The target is a glutaredoxin-like protein from leotiomyceta.

Target sequence: MFVPTARLLQRVSRITLFTRQGCSLCENAKGVLSNVWDKRPFEYTEIDVMAPGQQRWKDVYEFDTPVIHVEKKPAKESQETTTAARKLMHRFKEEQVEALMDEAEKDPTEESRNGV

Starting binder sequence: GDEEEMRELAEEMYELFEEFMEEEGYEEVREVLRELLRNEEFREQFKDFIRENLEDDEDYREFLESDDYGFFYMEFVFEHPELFQEFLEELLQ

Modelled complex:
């Protein structure tokens, strides 16, 4: 079946999954994200909040995984996510993820300015 | 040491949780609960209590059979506030 190229091939959102080992809800979240990706590809990154070097994220999300940040794809791939991002936590469904992706796509394409 | 600190936090939690039941202090409850959850003795006693009161609940069966100490503890507190209050009373006796 032919699929229009513009929708399927564009990755206009980035989703960061904050996870940890031994987390049943995190595995469920990965399933939800996989289903969304099949319909609307996005750039995907995982952060293990318990990993060495991730103390900042452990401090805020250790007992709240899974957490996703849903953002418009940044102009610079190296731009790190922040706690200001739109997020869903704990238990969430495909429709909620897609709604945040819709909101993120409306954000300006320019490099974001810090909330000075 | 650790047991005395745990009991002091549990007493603080009990007072905060009574106020929370009146719809105040949600973030304060979460803050103290995080500190309690970092204490292994608290987690073990809390898990035992959950097992005794919800062992046939399919939503918690996977949690009770795993080493997962993540959001399930937080979830229990806010989904079963009266049971959590009972747990704190038992812990503080």
């Amino acid at each position: 079946m032919f699929v229009p190229t513009a929708r399927l091939l564009q990755r206009v959102s980035r989703i960061t999954l904050f996870t940890r080992q031994g987390c049943s809800l995190c595995e469920n979240a990965k399933g939800v994200l996989s289903n969304v990706w099949d319909k609307r590809p996005f750039e995907y990154t995982e952060i293990d909040v318990m990993a060495p070097g991730q103390q900042r994220w452990k401090d805020v999300y250790e007992f709240d995984t899974p957490v996703i940040h849903v953002e418009k794809k940044p102009a610079k791939e190296s731009q790190e996510t922040t706690t200001a991002a739109r997020k869903l936590m704990h238990r969430f469904k495909e429709e909620q993820v897609e709604a945040l992706m819709d909101e993120a796509e409306k954000d300006p394409t320019e490099e974001s300015r810090n909330g000075v | 040491g650790d047991e005395e600190e745990m009991r002091e936090l549990a007493e603080e939690m009990y007072e905060l949780f009574e106020e929370f039941m009146e719809e105040e202090g949600y973030e304060e409850v979460r803050e103290v609960l995080r500190e309690l959850l970092r204490n292994e003795e608290f987690r073990e006693q809390f898990k035992d209590f959950i097992r005794e009161n919800l062992e046939d609940d399919e939503d918690y069966r996977e949690f009770l059979e795993s080493d997962d100490y993540g959001f399930f503890y937080m979830e229990f507190v806010f989904e079963h506030p009266e049971l959590f209050q009972e747990f704190l009373e038992e812990l503080l006796q």

Every structure and binding outcome here is a prediction from a modeled interface, not a measurement.

## Mutant 1: L37S+F71Q+E75H

According to the structural model, L37S+F71Q+E75H decreases binding relative to the starting binder, our first template. Two hydrophobic side chains, in helix 2 and a loop, turn polar, and helix 5 loses an acid. Neither design can be placed reliably on the target, so contacts cannot explain the result.

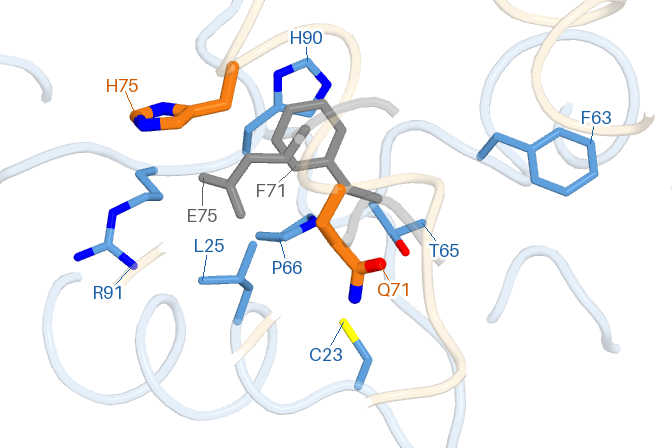
F71Q and E75H, with old side chains in gray, new ones in orange, and target residues, including L25, F63 and R91, in blue. The close-ups each come from a single predicted structure, whose polar contacts are dashed; the description keeps to bonds found in a majority of the models.

## Mutant 2: D68Q+G70I

D68Q+G70I, in the binder loop before helix 5, is predicted to disfavor binding. The loop loses a charge and trades a flexible glycine for a branched residue. Either could matter, but there is still no dependable complex to inspect.

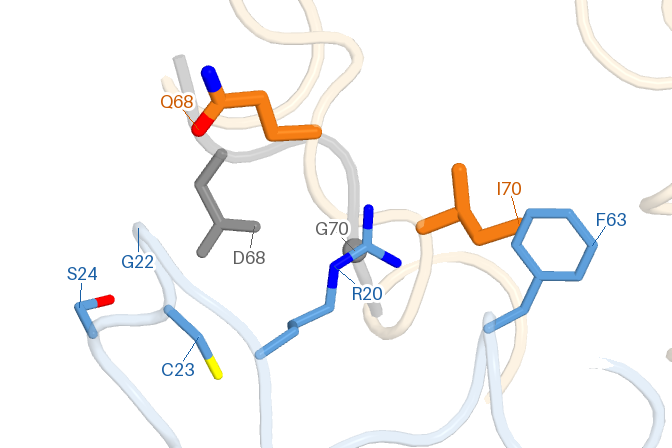
D68Q+G70I with target R20, G22, C23, S24 and F63.

## Mutant 3: R34K+D68S

The prediction for R34K+D68S is a roughly neutral change. This mutant does settle into a defined position: K34 in helix 2 rests against target F63, and loop residue S68 grazes target G22 and C23. A clearer placement need not mean better predicted binding, and the template stays.

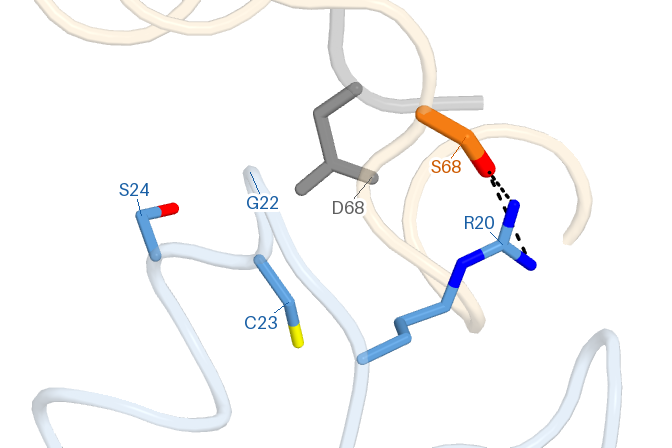
D68S with target R20, G22, C23 and S24.

## Mutant 4: F71Q

In the model, F71Q decreases binding. This isolates one substitution from mutant 1 and shows that an amide serves less well than the aromatic ring at this loop position. With the placement uncertain, the reason remains open.

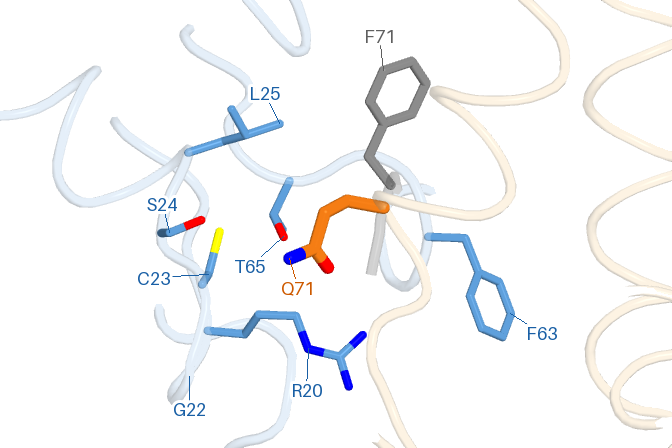
F71Q with target residues including C23, L25, F63 and T65.

## Mutant 5: R30A+L37G+F71V

R30A+L37G+F71V is expected to disfavor binding. All three side chains shrink, and glycine may loosen helix 2. No trustworthy complex emerges, and the effects cannot be separated.

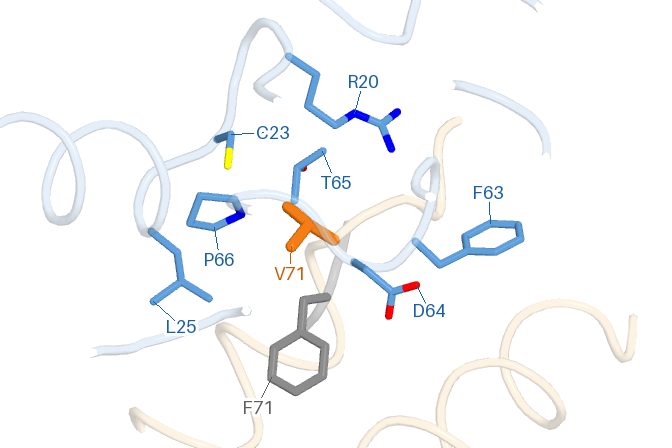
F71V with target residues including C23, L25, F63 and T65.

## Mutant 6: L37A+F71W+F72G

L37A+F71W+F72G amounts to a predicted setback. The loop gains a larger ring while helices 2 and 5 lose hydrophobic bulk. That could disturb the binder's own fold, though there are no reliable contacts to judge by.

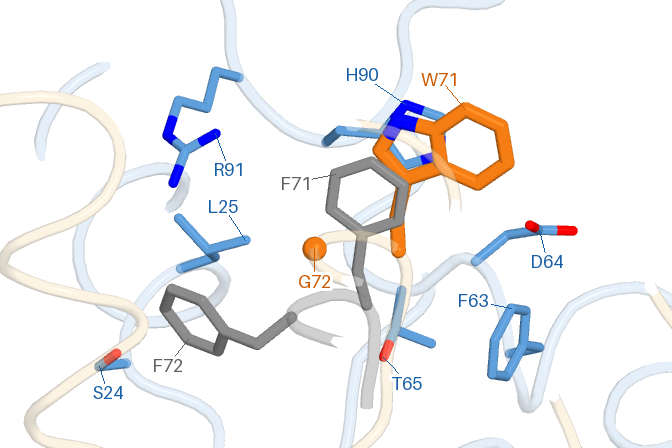
F71W and F72G with target residues including L25, F63, T65 and H90.

## Mutant 7: R30Y+R38M

The model indicates that R30Y+R38M weakens binding. Helix 2 gives up two positive charges that might otherwise attract acidic target residues. The binding geometry is again unresolved, and the starting binder remains the template.

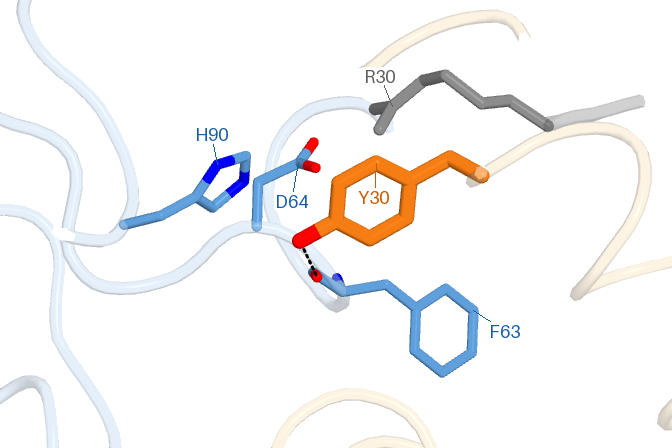
R30Y with target F63, D64 and H90.

## Mutant 8: G70S

G70S, within the binder's loop, has an essentially neutral influence on predicted binding. The mutant takes a defined position with S70 against target F63, but this brings no clear advantage and the substitution is not kept.

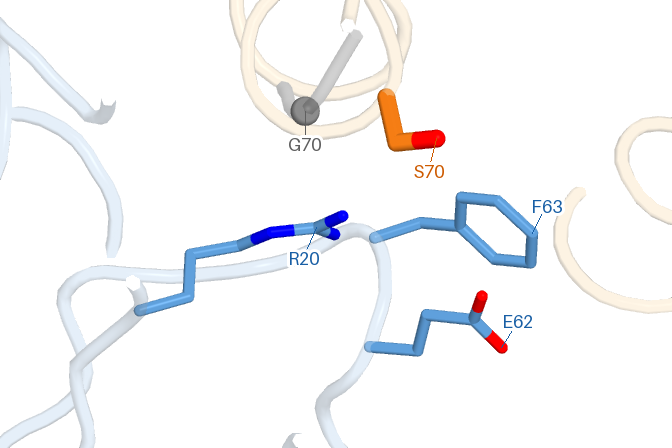
G70S with target R20, E62 and F63.

## Mutant 9: Y69D+F71S

For Y69D+F71S, the computed outcome is an improvement. Two aromatic loop residues become small and polar, and the binder now has a definite placement. D69 brushes target G22, while S71 lightly meets target C23, L25, F63 and T65.

A slimmer loop may fit this surface better, although neither substitution can be credited alone. Nor is shrinking position 71 always enough, as F71Q shows. This mutant becomes the template.

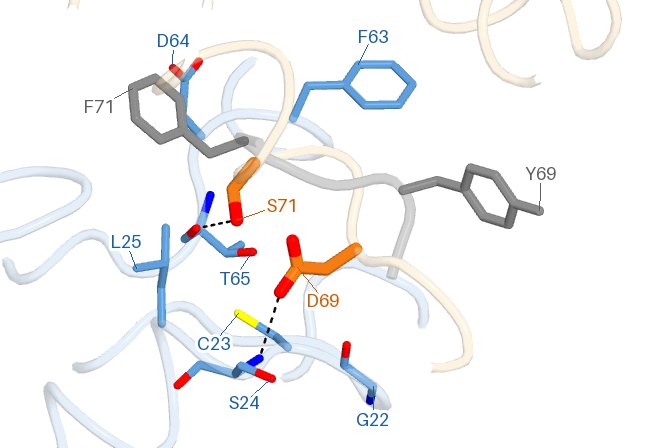
Y69D+F71S with target residues including G22, C23, L25, F63 and T65.

## Mutant 10: D69H+M74Y

According to the structural model, D69H+M74Y sharply decreases binding. In the template, D69 skims target G22, and M74 in helix 5 nestles against target F63, D64 and H90. The mutant loses its defined placement. A rigid ring may not fit where flexible methionine does, but replacing the aspartate could equally be responsible.

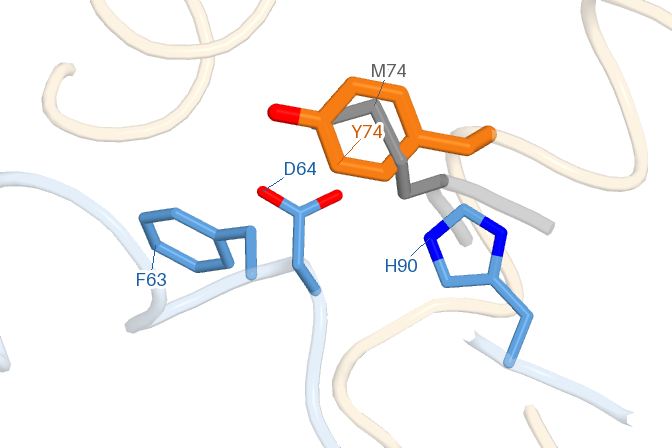
M74Y with target F63, D64 and H90.

## Mutant 11: E35K+F78L+E79R

E35K+F78L+E79R, spanning helices 2 and 5, is predicted to favor binding. None of the old residues has a consistent target contact, and K35 still has none. L78 just reaches target H90, while R79 lies near target R91, a normally unfavorable pairing of like charges.

Elsewhere, binder Y26 gains a hydrogen bond to target H90, and binder R30 settles against target D64. Binder R38 gives up its salt bridge to target E62 and its contact with target F63, and instead hydrogen-bonds to the backbone of target D59. The benefit may come from this reseating of helix 2, so it pays to look beyond the substituted sites. All three substitutions enter the template.

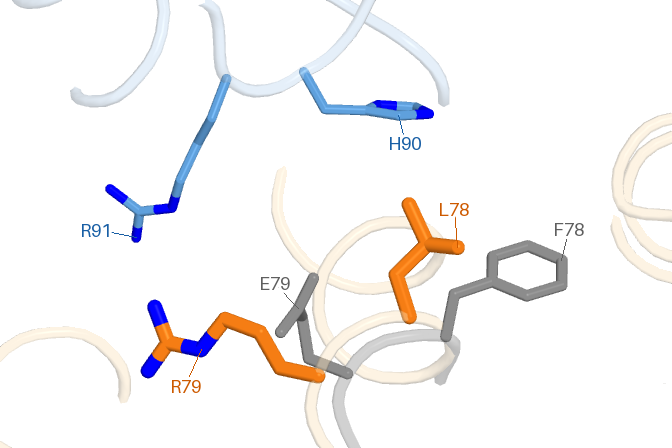
F78L and E79R with target H90 and R91.

## Mutant 12: D67P

D67P is a predicted setback. Both aspartate and proline only graze target G22 from the loop. However, binder Y26 loses its hydrogen bond to target H90, and binder R43 leaves target F63 as binder R38 returns to it. Target R91 also switches its salt bridge from binder D59 to binder E62. Proline's constrained backbone may shift how the whole binder sits.

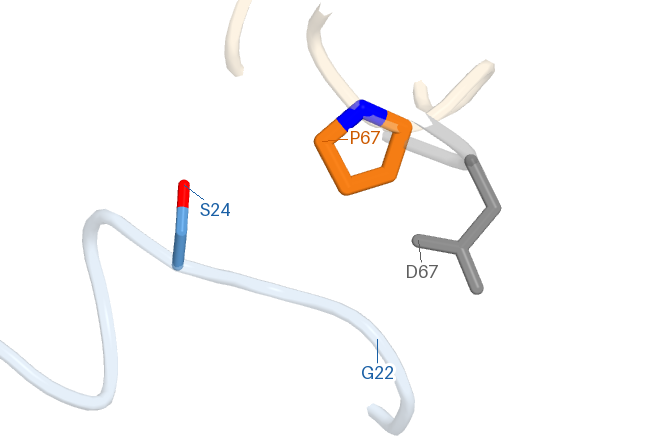
D67P with target G22 and S24, the old binder laid onto the new pose.

## Mutant 13: F72E

In the model, F72E greatly decreases binding. The template's F72, in helix 5, lies against target L25, whereas the mutant has no reliable placement. A charged carboxylate is probably a poor replacement for a ring in these hydrophobic surroundings.

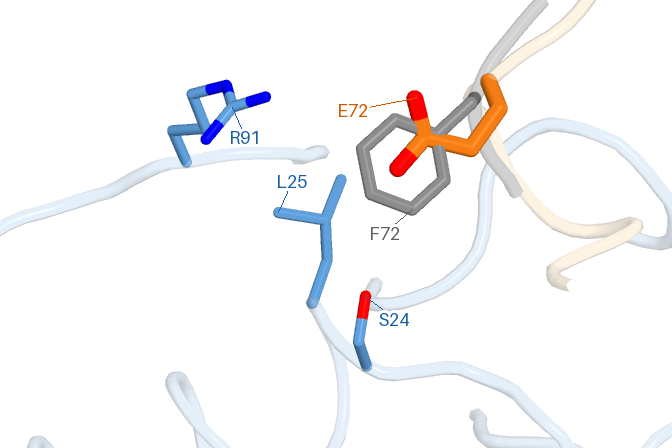
F72E with target S24, L25 and R91.

## Mutant 14: R38Y+R43W+D59R

R38Y+R43W+D59R, across helices 2, 3 and 4, is expected to strongly disfavor binding. In the template, binder R38 hydrogen-bonds to the backbone of target D59, binder R43 leans on target F63, and the binder's own D59 forms a salt bridge with target R91. The mutant cannot be positioned with confidence. Reversing a charge opposite target R91 is one plausible cause, but it is not isolated.

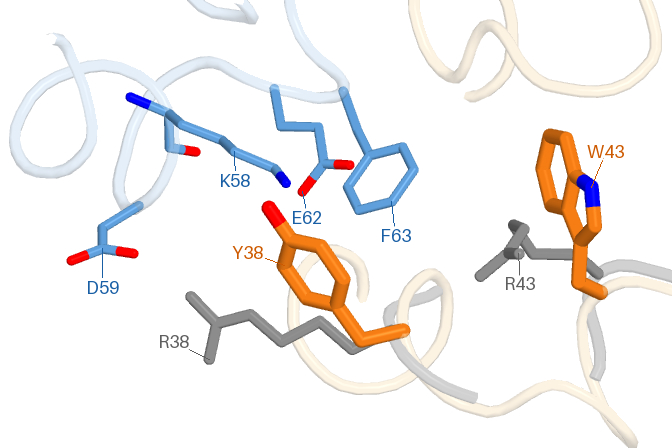
R38Y and R43W laid onto the template's pose, with target K58, D59, E62 and F63.

## Mutant 15: F72Y

The prediction for F72Y is a setback, though a milder one than for F72E. Tyrosine keeps the contact with target L25. Elsewhere, binder R38 meets target F63, binder E62 forms a salt bridge with target R91, and the backbone of binder D69 hydrogen-bonds to target R20.

Against those gains, binder Y26, R30 and R43 lose their respective contacts with target H90, D64 and F63. Both single substitutions suggest that position 72 prefers a nonpolar side chain, with a hydroxyl costing less than a charge.

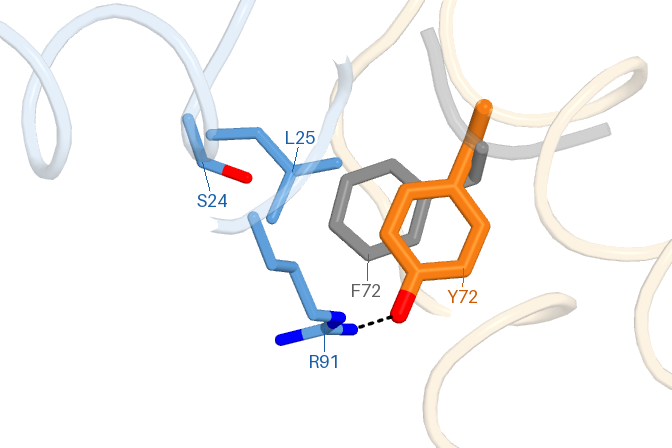
F72Y with target S24, L25 and R91.

## Mutant 16: D69E

The model indicates that D69E weakens binding severely. In the current template, loop residue D69 lightly touches target R20 and F63. Glutamate does the same and also brushes target G22, while binder Y26 loses its hydrogen bond to target H90. Since charge is conserved, length may be the problem, but these modest contact changes do not explain so large a drop.

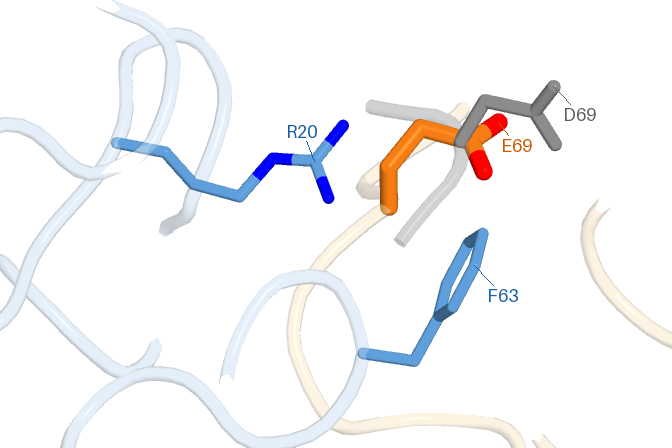
D69E with target R20 and F63.

## Mutant 17: Y26S+R38P+D69L

Y26S+R38P+D69L, in helix 2 and the loop, heavily disfavors predicted binding. It replaces the side chains that hydrogen-bond to target H90 and the backbone of target D59, along with the aspartate beside target R20 and F63. No dependable placement survives. Proline may also distort the helix, so there are several possible causes.

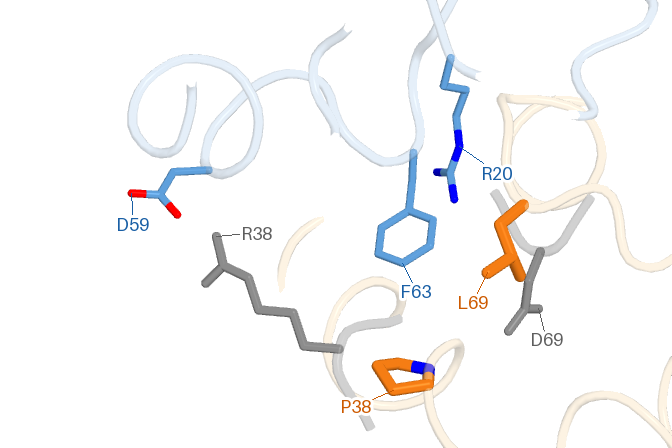
R38P and D69L with target R20, D59 and F63.

## Mutant 18: L37K+D68G+F72M

For L37K+D68G+F72M, the computed outcome is a large setback. Binder L37, D68 and F72 rest on target F63, G22 and L25 respectively in the template, while the mutant's position is uncertain. Putting a charge where leucine meets an aromatic ring may be costly, as may a floppier loop or the loss of F72.

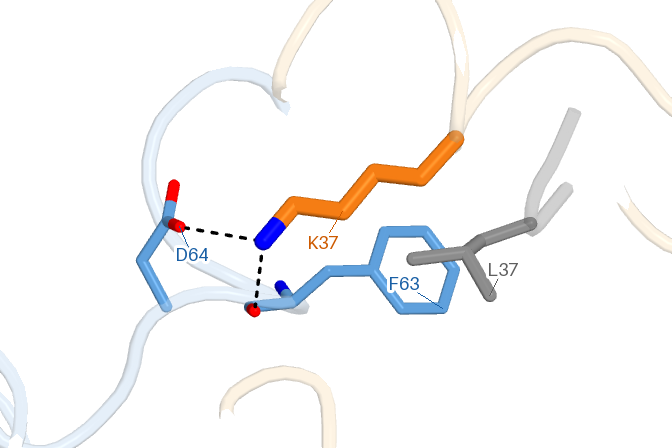
L37K with target F63 and D64.

## Mutant 19: E75D

According to the structural model, E75D increases binding. In helix 5, E75 lies against target L25, H90 and R91 and forms a salt bridge with R91. The shorter aspartate keeps the salt bridge and the L25 contact but sheds the other packing.

Binder D68 gains a salt bridge to target R20 and a contact with target C23, and binder F63 now meets target L25. Binder F72 leaves that leucine, and binder R43 and M74 leave target F63. The shorter acid may let the loop settle more snugly against the target. E75D is kept.

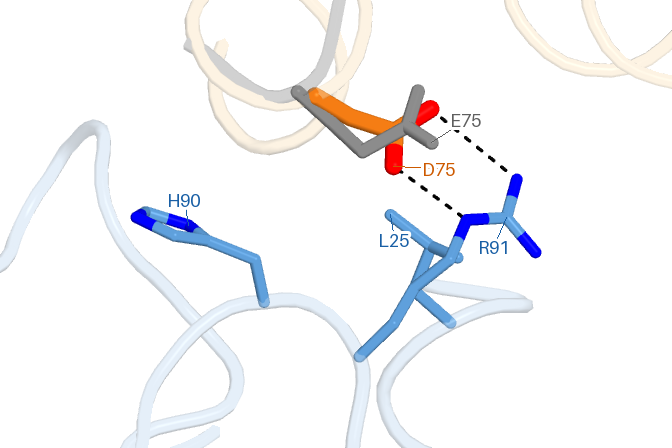
E75D with target L25, H90 and R91.

## What the target wants

The best design is mutant 19, which carries E35K+Y69D+F71S+E75D+F78L+E79R. It is predicted to bind far better than the starting binder, and its interface is modeled with confidence.

Final binder sequence: GDEEEMRELAEEMYELFEEFMEEEGYEEVREVLRKLLRNEEFREQFKDFIRENLEDDEDYREFLESDDDGSFYMDFVLRHPELFQEFLEELLQ

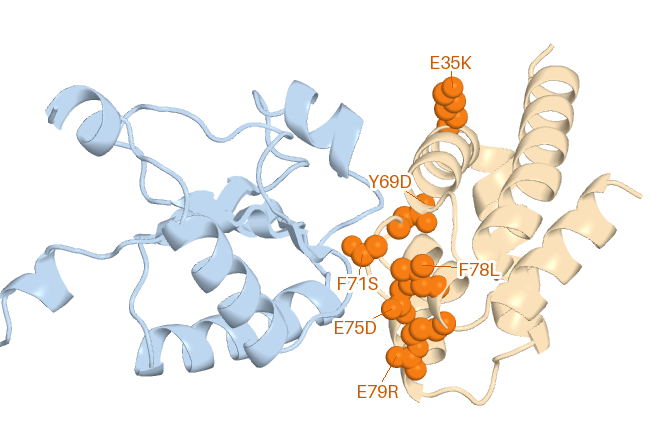
The final complex, with the target in pale blue, the binder in pale orange, and side chains that differ from the start as orange spheres.

On binder helix 2, the predictions favor hydrogen-bond donors around a hydrophobic contact. Y26 bonds to target H90, and L37 sits against target F63. R30 forms a salt bridge with target D64, touches target M89 and bonds to the backbone of target V60, while R34 and R38 both bond to the backbone of target D59.

In the binder's loop, they favor short polar side chains. D68 pairs with target R20 and lies against target G22 and C23, and S71 hydrogen-bonds to both the backbone and side chain of target T65. Position 69 does much better with aspartate than glutamate, despite its slight contacts.

On binder helices 4 and 5, they favor acids facing target R91, supplied by D59 and D75, with the shorter acid preferred at 75. Hydrophobic residues complete this face, with binder F63 on target L25 and binder M74 and L78 on target H90. Binder R79 is tolerated beside target R91, but nothing shows that it helps by itself. Many of these roles rest on the modeled contacts rather than on single substitutions.

The predictions argue most directly against proline at binder position 67, glutamate at 69, glutamine at 71, and glutamate or tyrosine at 72. More tentatively, from combined substitutions, they discourage bulky residues at 69 and 71, a polar residue at 37, a ring at 74, a positive charge at 59, and removing the arginines at 30 and 38.